User: My target is a DUF4274 domain-containing protein from Bacillales, possibly just one domain of it.

Target sequence: MENKDISLLEELLYNTNNEKTIRRIKNIDNPIILHCFAANYNWNNGFDIPNTILENKECDLGTGLLMFHYADGYRLLESPEEVSNSPLQEWRVFMLKLQNKIMNLTFKTQNISFSPELTKIQIFKLKKRNLNISDILIKKSPGNVIDIPKI

Starting nanobody: QVQLQESGGGLVQAGGSLRLSCAASGGTISDYSMGWFRQAPGKEREFVAASGFTSRFTYYADSVRGRFTISRDNAKNTVYLEMNSLKPEDTAVYYCAALDSSSLDPERWFRGGFWGQGTQVTVSS

Here is the predicted structure of the unmutated complex.
Amino acid sequence: MENKDISLLEELLYNTNNEKTIRRIKNIDNPIILHCFAANYNWNNGFDIPNTILENKECDLGTGLLMFHYADGYRLLESPEEVSNSPLQEWRVFMLKLQNKIMNLTFKTQNISFSPELTKIQIFKLKKRNLNISDILIKKSPGNVIDIPKI
Amino acid sequence: QVQLQESGGGLVQAGGSLRLSCAASGGTISDYSMGWFRQAPGKEREFVAASGFTSRFTYYADSVRGRFTISRDNAKNTVYLEMNSLKPEDTAVYYCAALDSSSLDPERWFRGGFWGQGTQVTVSS
Repeated sequence: MENKDISLLEELLYNTNNEKTIRRIKNIDNPIILHCFAANYNWNNGFDIPNTILENKECDLGTGLLMFHYADGYRLLESPEEVSNSPLQEWRVFMLKLQNKIMNLTFKTQNISFSPELTKIQIFKLKKRNLNISDILIKKSPGNVIDIPKI
Repeated sequence: QVQLQESGGGLVQAGGSLRLSCAASGGTISDYSMGWFRQAPGKEREFVAASGFTSRFTYYADSVRGRFTISRDNAKNTVYLEMNSLKPEDTAVYYCAALDSSSLDPERWFRGGFWGQGTQVTVSS
């Protein structure tokens, strides 16, 4: 990743104006920058920006999978009834939309590999609780492992 | 079985800050959802904050959102609750809890969670 890309990530991640950040993310055409932004995103800042990443045509499957797990996708897999009843409406809507896009393979590319941080015991427990969990949600996605800068 | 020990409680003036710690042994915190609950005198134990095992997304009760922050240090096998802008109504015994599932249902925590013995936080006006 080049120095100008790191500087762009820093500017986007530290910008306090969400509307400007959203407009800039819509115009990013480098899937690696989208992925590195998502990897450094502070999830306490809401779901408008993650939604914008997800709707960017260059968002890779690996980036979708990263956002799914970083936003607590494990909870959706383990206890879908709790998610359906969650008072956290923005989280719930984002997660169900993201899960659906991953399951239907609606991403343009699969070039960035993300490996969910799940132990073998956690995968066993998920599958014991729900035999129909799709492997695409819990296994390493296709593509290259990229070096993600810490911002 | 994981064992939890809270520390950092005490007496503080309204508007002040405290940092609670929860040291875990006999288990690794990355295998658990970690949470903070509290119990004021004469009230039921209530949810304060939680952090899932693999997520960067944390959960807060509405009464503490924006004032409290849960965090983990997996290397030290320790969970923290940073409490800012404290109010007298925050006075309670604070409990650290671990759950081997991602549920936020308090009944799942009460029935199946691993609990510390609690640390007293008293906020004076």

Where is the site?

Model: It is largely helical, with aromatic residues such as Trp43, Phe47, Tyr70, Tyr74 and Trp91 alongside charged ones such as Asp72, Glu78, Glu82 and Lys125. The nanobody meets it with CDR2 and CDR3. Numbering is sequential along each chain, not an antibody scheme. All structures and outcomes here are computed, with no binding measured. Each variant is compared with the template, the best design so far.

User: What's the likely effect of Phe53Gln/Asp100Lys?

Model: Likely a large loss in binding, with no reliable placement on the target. The binder's Phe53 in CDR2 rests against target Tyr74 and Gln122, and its Asp100 in CDR3 forms a salt bridge with target Lys125. Losing the ring or pairing two positive charges could each be responsible.

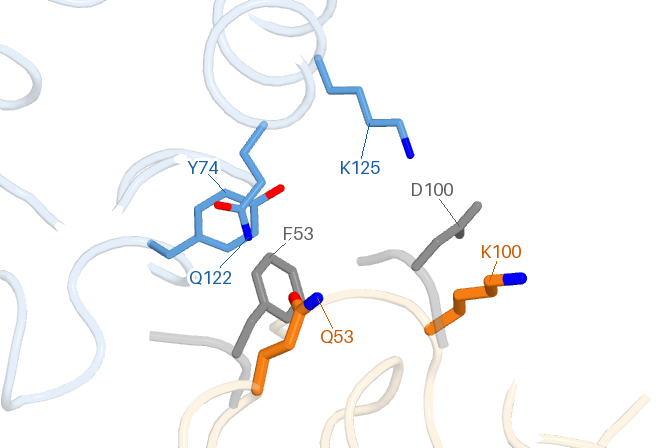
Phe53Gln/Asp100Lys near Tyr74, Gln122 and Lys125, with old side chains gray, new ones orange and target residues blue. Throughout, dashed lines are the polar contacts of just the one model drawn; some don't hold up in repeat predictions, and the text doesn't count them.

User: Does Thr54Ile/Arg56Gly/Phe57Arg improve binding?

Model: No, predicted binding is far worse, and no convincing complex forms. In the template's CDR2, Thr54 only grazes the target, but Arg56 grips target Tyr70 and Glu117, while Phe57 nestles among target Trp43, Phe47, Ala71 and Trp91. Glycine removes one side chain, and arginine brings charge to a hydrophobic patch; both plausibly hurt.

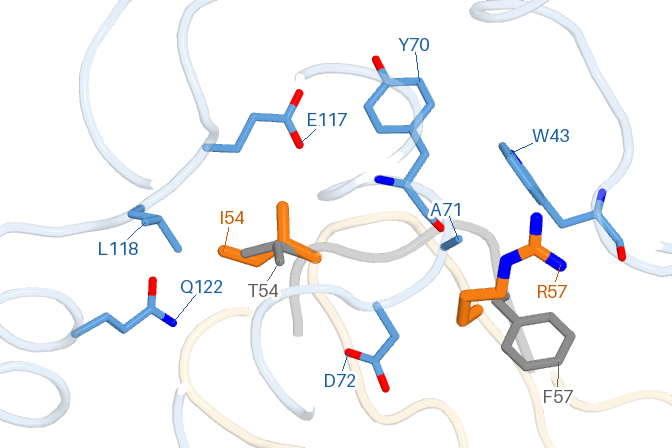
Phe57Arg and Thr54Ile overlaid on the template's pose, near target Trp43, Tyr70 and Glu117.

User: What outcome is expected for Ser102Leu/Ser103Tyr?

Model: Likely severely impaired binding, with no dependable pose. These CDR3 serines hydrogen-bond to target Glu78 and Glu82 respectively, and Ser102 lies against target Tyr74 and Arg75. The larger replacements may not fit so close to the surface.

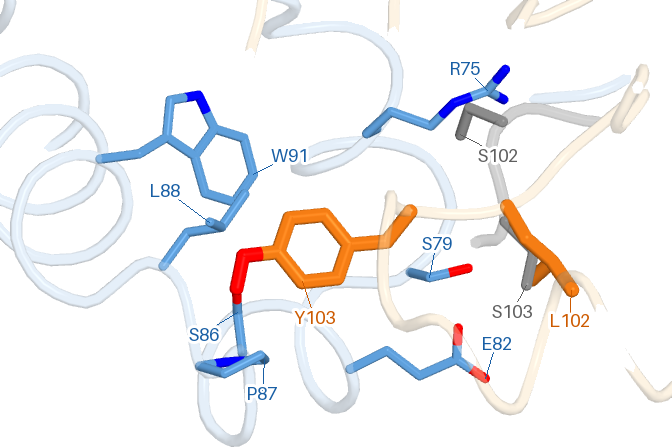
Ser102Leu/Ser103Tyr near target Arg75, Glu82 and Leu88.

User: Is Asp105Asn likely to make the binder stickier?

Model: No, likely less sticky. This CDR3 position only brushes target Glu82 before and after, so the contacts don't explain the loss.

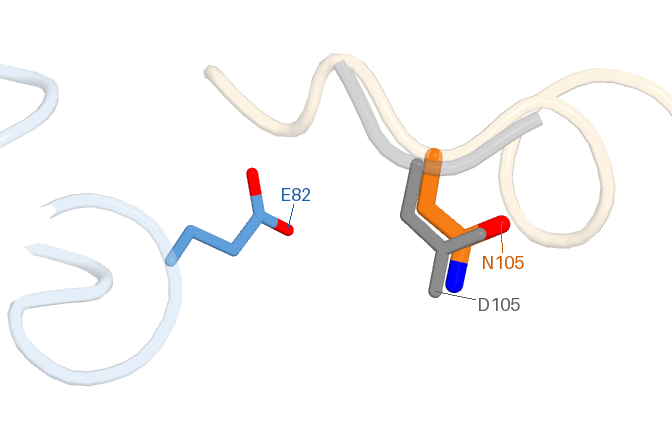
Asp105Asn beside target Glu82.

User: Hypothetically, would Thr54Asp/Arg56Phe/Phe57Leu make binding worse or better?

Model: Worse, in the prediction. The binder's Phe56 keeps the packing and backbone bond with target Tyr70, but loses arginine's additional hydrogen bond there and its salt bridge to Glu117. Binder Leu57 loses target Trp43 and its own backbone bond to Tyr70, while Asp54 puts a negative charge near target Glu117. No single edit can be blamed.

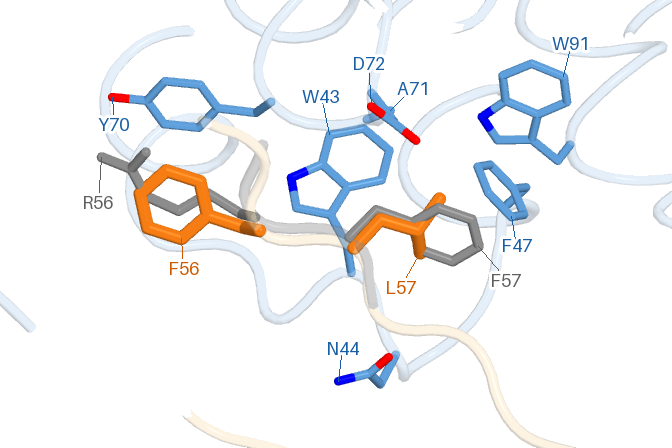
Phe57Leu and Arg56Phe near target Trp43, Phe47, Tyr70 and Trp91.

User: Would ordering Ser55Met/Arg56Ser give me a better binder?

Model: No, a much worse one is expected, and its position on the target is uncertain. The binder's Ser55 sits against target Asp72, where methionine may be too bulky. Serine at 56 is also probably too short to cover target Tyr70 as arginine does.

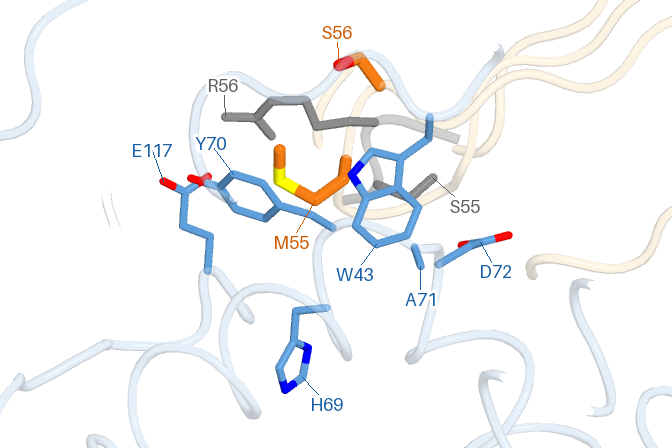
Ser55Met/Arg56Ser near target Tyr70, Asp72 and Glu117.

User: What's the likely effect of Ser103Asp?

Model: Likely a large loss, leaving no credible bound arrangement. The binder's Ser103 hydrogen-bonds to target Glu82. Aspartate swaps its hydroxyl for a carboxylate, which probably repels the glutamate.

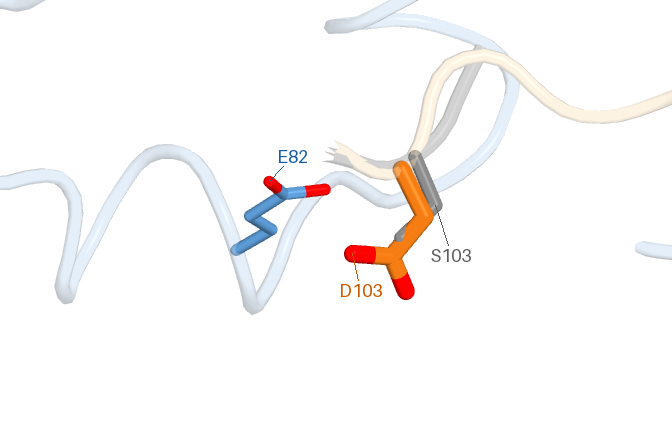
Ser103Asp beside target Glu82.

User: Does Phe57Leu/Thr58Pro/Ser102Ala improve binding?

Model: Yes, predicted binding improves, and this variant becomes the template. Here the binder's Leu57 keeps phenylalanine's hydrophobic partners and its backbone bond to target Tyr70. Binder Pro58 trades a hydrogen bond with target Asn44 for packing. Ala102 gives up a side-chain bond to target Glu78 but retains the backbone bond and its fit against Tyr74 and Arg75. Proline might steady CDR2, though the edits aren't separated.

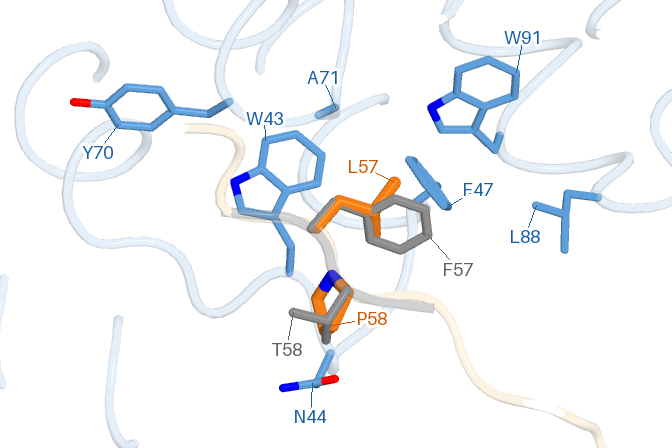
Phe57Leu and Thr58Pro near target Trp43, Asn44, Phe47 and Trp91.

User: How is Phe53Leu/Ser55His/Pro58Gly expected to compare with that template?

Model: Binding is likely impaired. The binder's Leu53 still meets target Tyr74, but His55 loses serine's contact with Asp72, and Gly58 replaces packing on Asn44 with a backbone hydrogen bond. Nearby, binder Arg56 regains a salt bridge to target Glu117 but loses its hydrogen bonds to Tyr70. Histidine's bulk or glycine's flexibility may be shifting the loop.

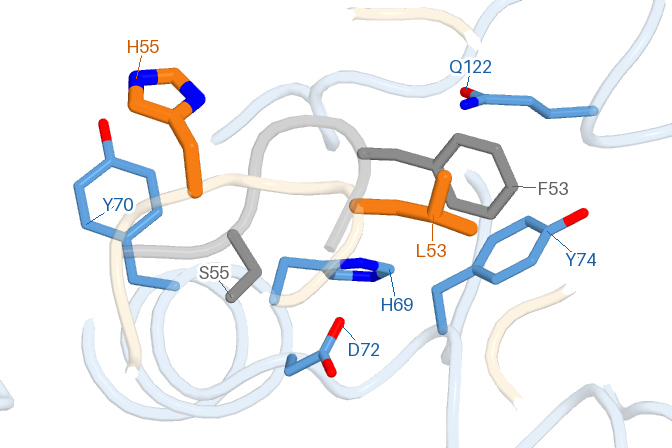
Phe53Leu and Ser55His near target Tyr70, Asp72 and Tyr74.

User: Is Asp31Tyr/Phe53Tyr likely to make it stickier?

Model: No, likely less sticky. In the binder's CDR1, Tyr31 leans on target Thr119, which aspartate hardly reaches. Binder Tyr53 keeps target Tyr74 and adds Gln122. The extra contact brings no benefit, and the cause of the loss is unclear.

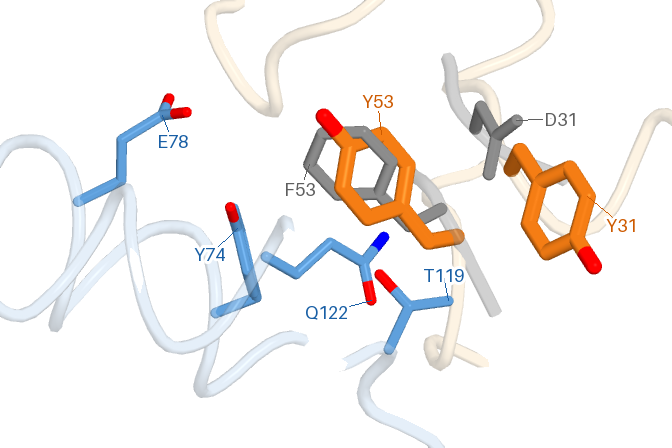
Asp31Tyr/Phe53Tyr near target Tyr74, Thr119 and Gln122.

User: Would Leu57Phe alone make binding worse or better?

Model: Neither, by prediction, so the template keeps leucine. The ring adds target Leu88 to the same hydrophobic partners, and the backbone bond to Tyr70 persists. Either side chain seems adequate, suggesting that the earlier gain owes more to binder Pro58 or Ala102.

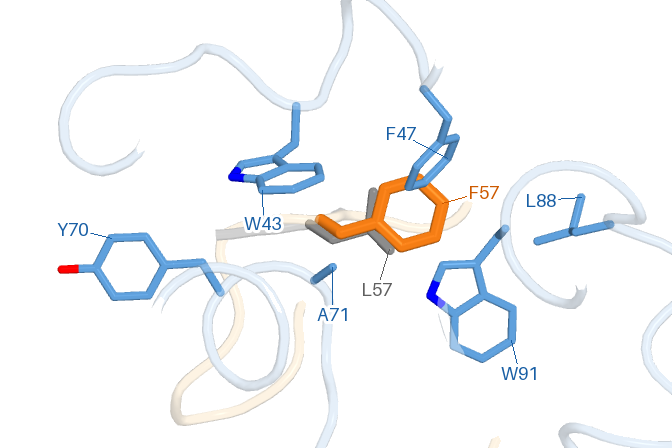
Leu57Phe among target Trp43, Phe47, Leu88 and Trp91.

User: Would Arg56Lys/Leu57Phe give me a better binder?

Model: Yes, a better binder is predicted, and both edits enter the template. The binder's Lys56 loses arginine's additional hydrogen bond to target Tyr70 but keeps the backbone bond and packing on Trp43 and Tyr70. Phe57 again reaches target Leu88. Binder Ser55 gains a hydrogen bond to the backbone of target Asp72, and binder Tyr59 now touches Trp91. Since Leu57Phe alone is neutral, lysine probably makes the difference, at least alongside phenylalanine, perhaps by letting the loop settle.

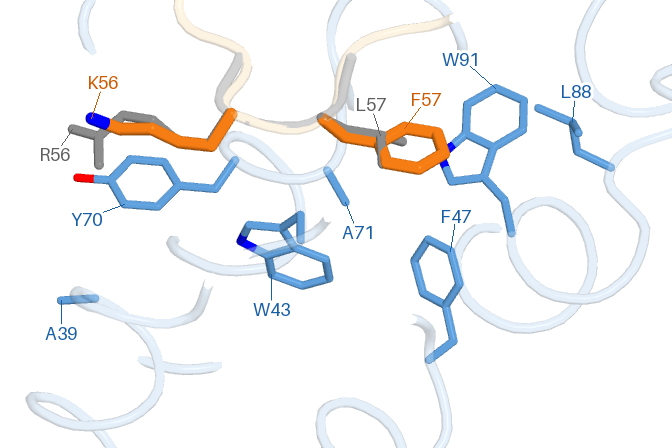
Arg56Lys/Leu57Phe near target Trp43, Tyr70 and Trp91.

User: What's the likely effect of Gly52Ser/Phe57Arg?

Model: Likely a large loss, with no trustworthy pose. The binder's Gly52 in CDR2 scarcely contacts target Asp72, whereas Phe57 fills the hydrophobic patch. Both variants with Arg57 fare badly, consistent with that patch rejecting charge, though each carries other edits.

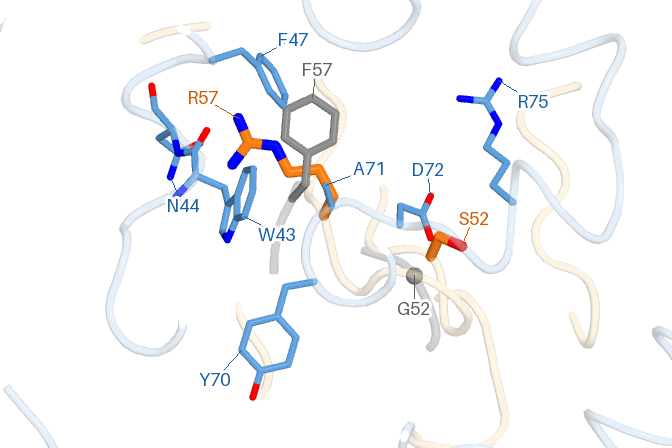
Gly52Ser/Phe57Arg overlaid on the template's pose, near target Trp43, Phe47 and Asp72.

User: Does Gly52Ser by itself improve binding?

Model: Yes, modelled binding improves, so it joins the template. The new hydroxyl hydrogen-bonds to target Asp72, apparently outweighing a lost bond between binder Tyr59 and target Arg75. This also points to Arg57 as the problem in the previous variant.

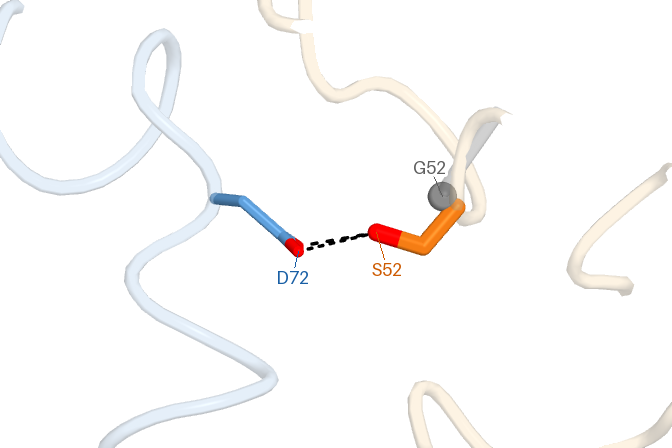
Gly52Ser beside target Asp72.

User: What outcome is expected for Asp100Glu?

Model: Likely comparable binding, so the template keeps aspartate. Both acids form the salt bridge with target Lys125, whose flexible side chain presumably accommodates either length.

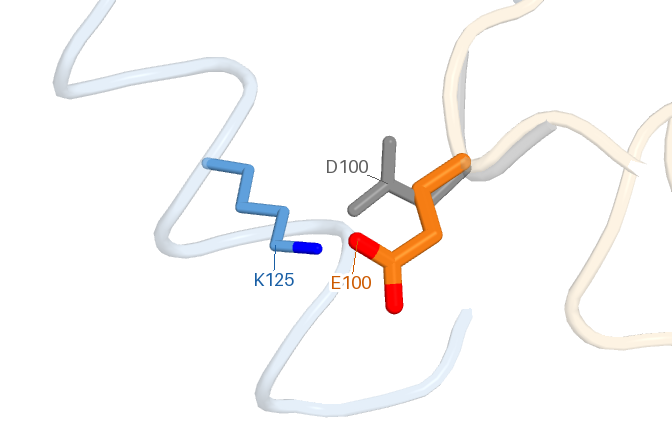
Asp100Glu beside target Lys125.

User: Is Ala102Ser/Leu104Pro likely to make it stickier?

Model: No, likely much less sticky. The binder's Ser102 loses alanine's packing on target Tyr74. Binder Pro104 still touches target Arg75 but lacks the backbone NH with which leucine can bond to Glu82, and that bond disappears. A new salt bridge from binder Arg108 to Glu82 and a restored Tyr59 bond to Arg75 don't compensate. Proline is the likelier culprit, since the starting design tolerates Ser102, but it isn't tested alone.

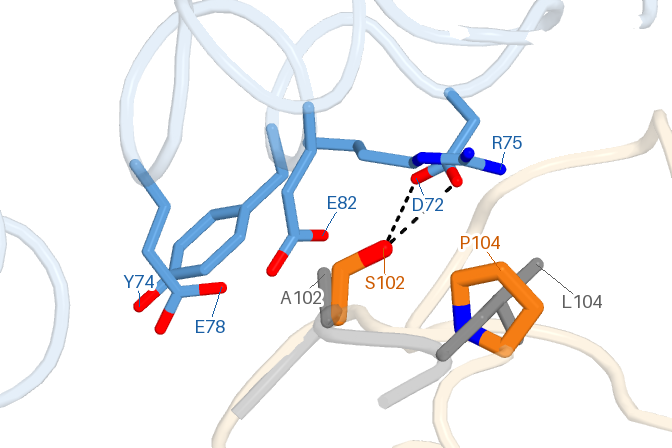
Ala102Ser/Leu104Pro near target Tyr74, Arg75, Glu78 and Glu82.

User: Which design is best overall?

Model: The one carrying Gly52Ser/Arg56Lys/Thr58Pro/Ser102Ala, with position 57 back at phenylalanine. It is predicted to bind far better than the start, with a confidently modelled interface.

Final sequence: QVQLQESGGGLVQAGGSLRLSCAASGGTISDYSMGWFRQAPGKEREFVAASSFTSKFPYYADSVRGRFTISRDNAKNTVYLEMNSLKPEDTAVYYCAALDSASLDPERWFRGGFWGQGTQVTVSS

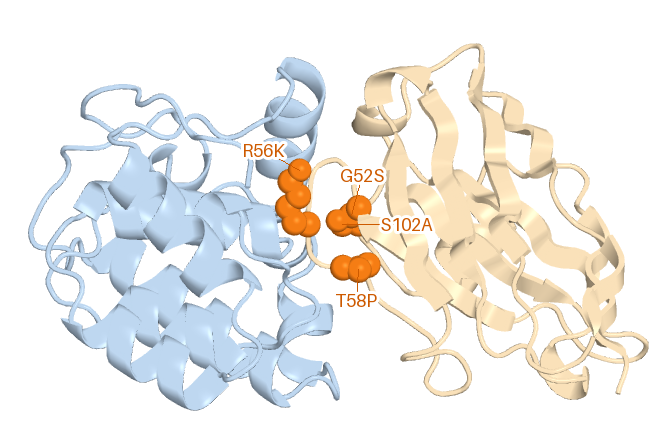
The final complex, with the target pale blue, the binder pale orange and side chains that differ from the start as orange spheres.

User: What does this target want from a binder?

Model: In CDR2, the predictions favor phenylalanine or leucine at binder position 57, against target Trp43, Phe47, Ala71 and Trp91. Beside it they favor Lys56 lying on target Tyr70, with both positions bonding to that residue's backbone. Small serines at binder 52 and 55 supply hydrogen bonds around target Asp72, helped by Tyr59, while binder Phe53 covers target Tyr74. Pro58 is favored only as part of a combined change.

In CDR3, they favor either acid at binder position 100 for target Lys125, a small residue such as alanine at 102 against target Tyr74 and Arg75, and Ser103 plus a free backbone NH at 104 for target Glu82. Asp105 is preferred to asparagine for reasons that remain unclear.

The clearest things to avoid are arginine at binder position 57 and an acid at 103. Less certainly, because they appear only with other edits, the predictions disfavor lysine at 100, proline at 104, bulk at 55, 102 or 103, and very short side chains at 56.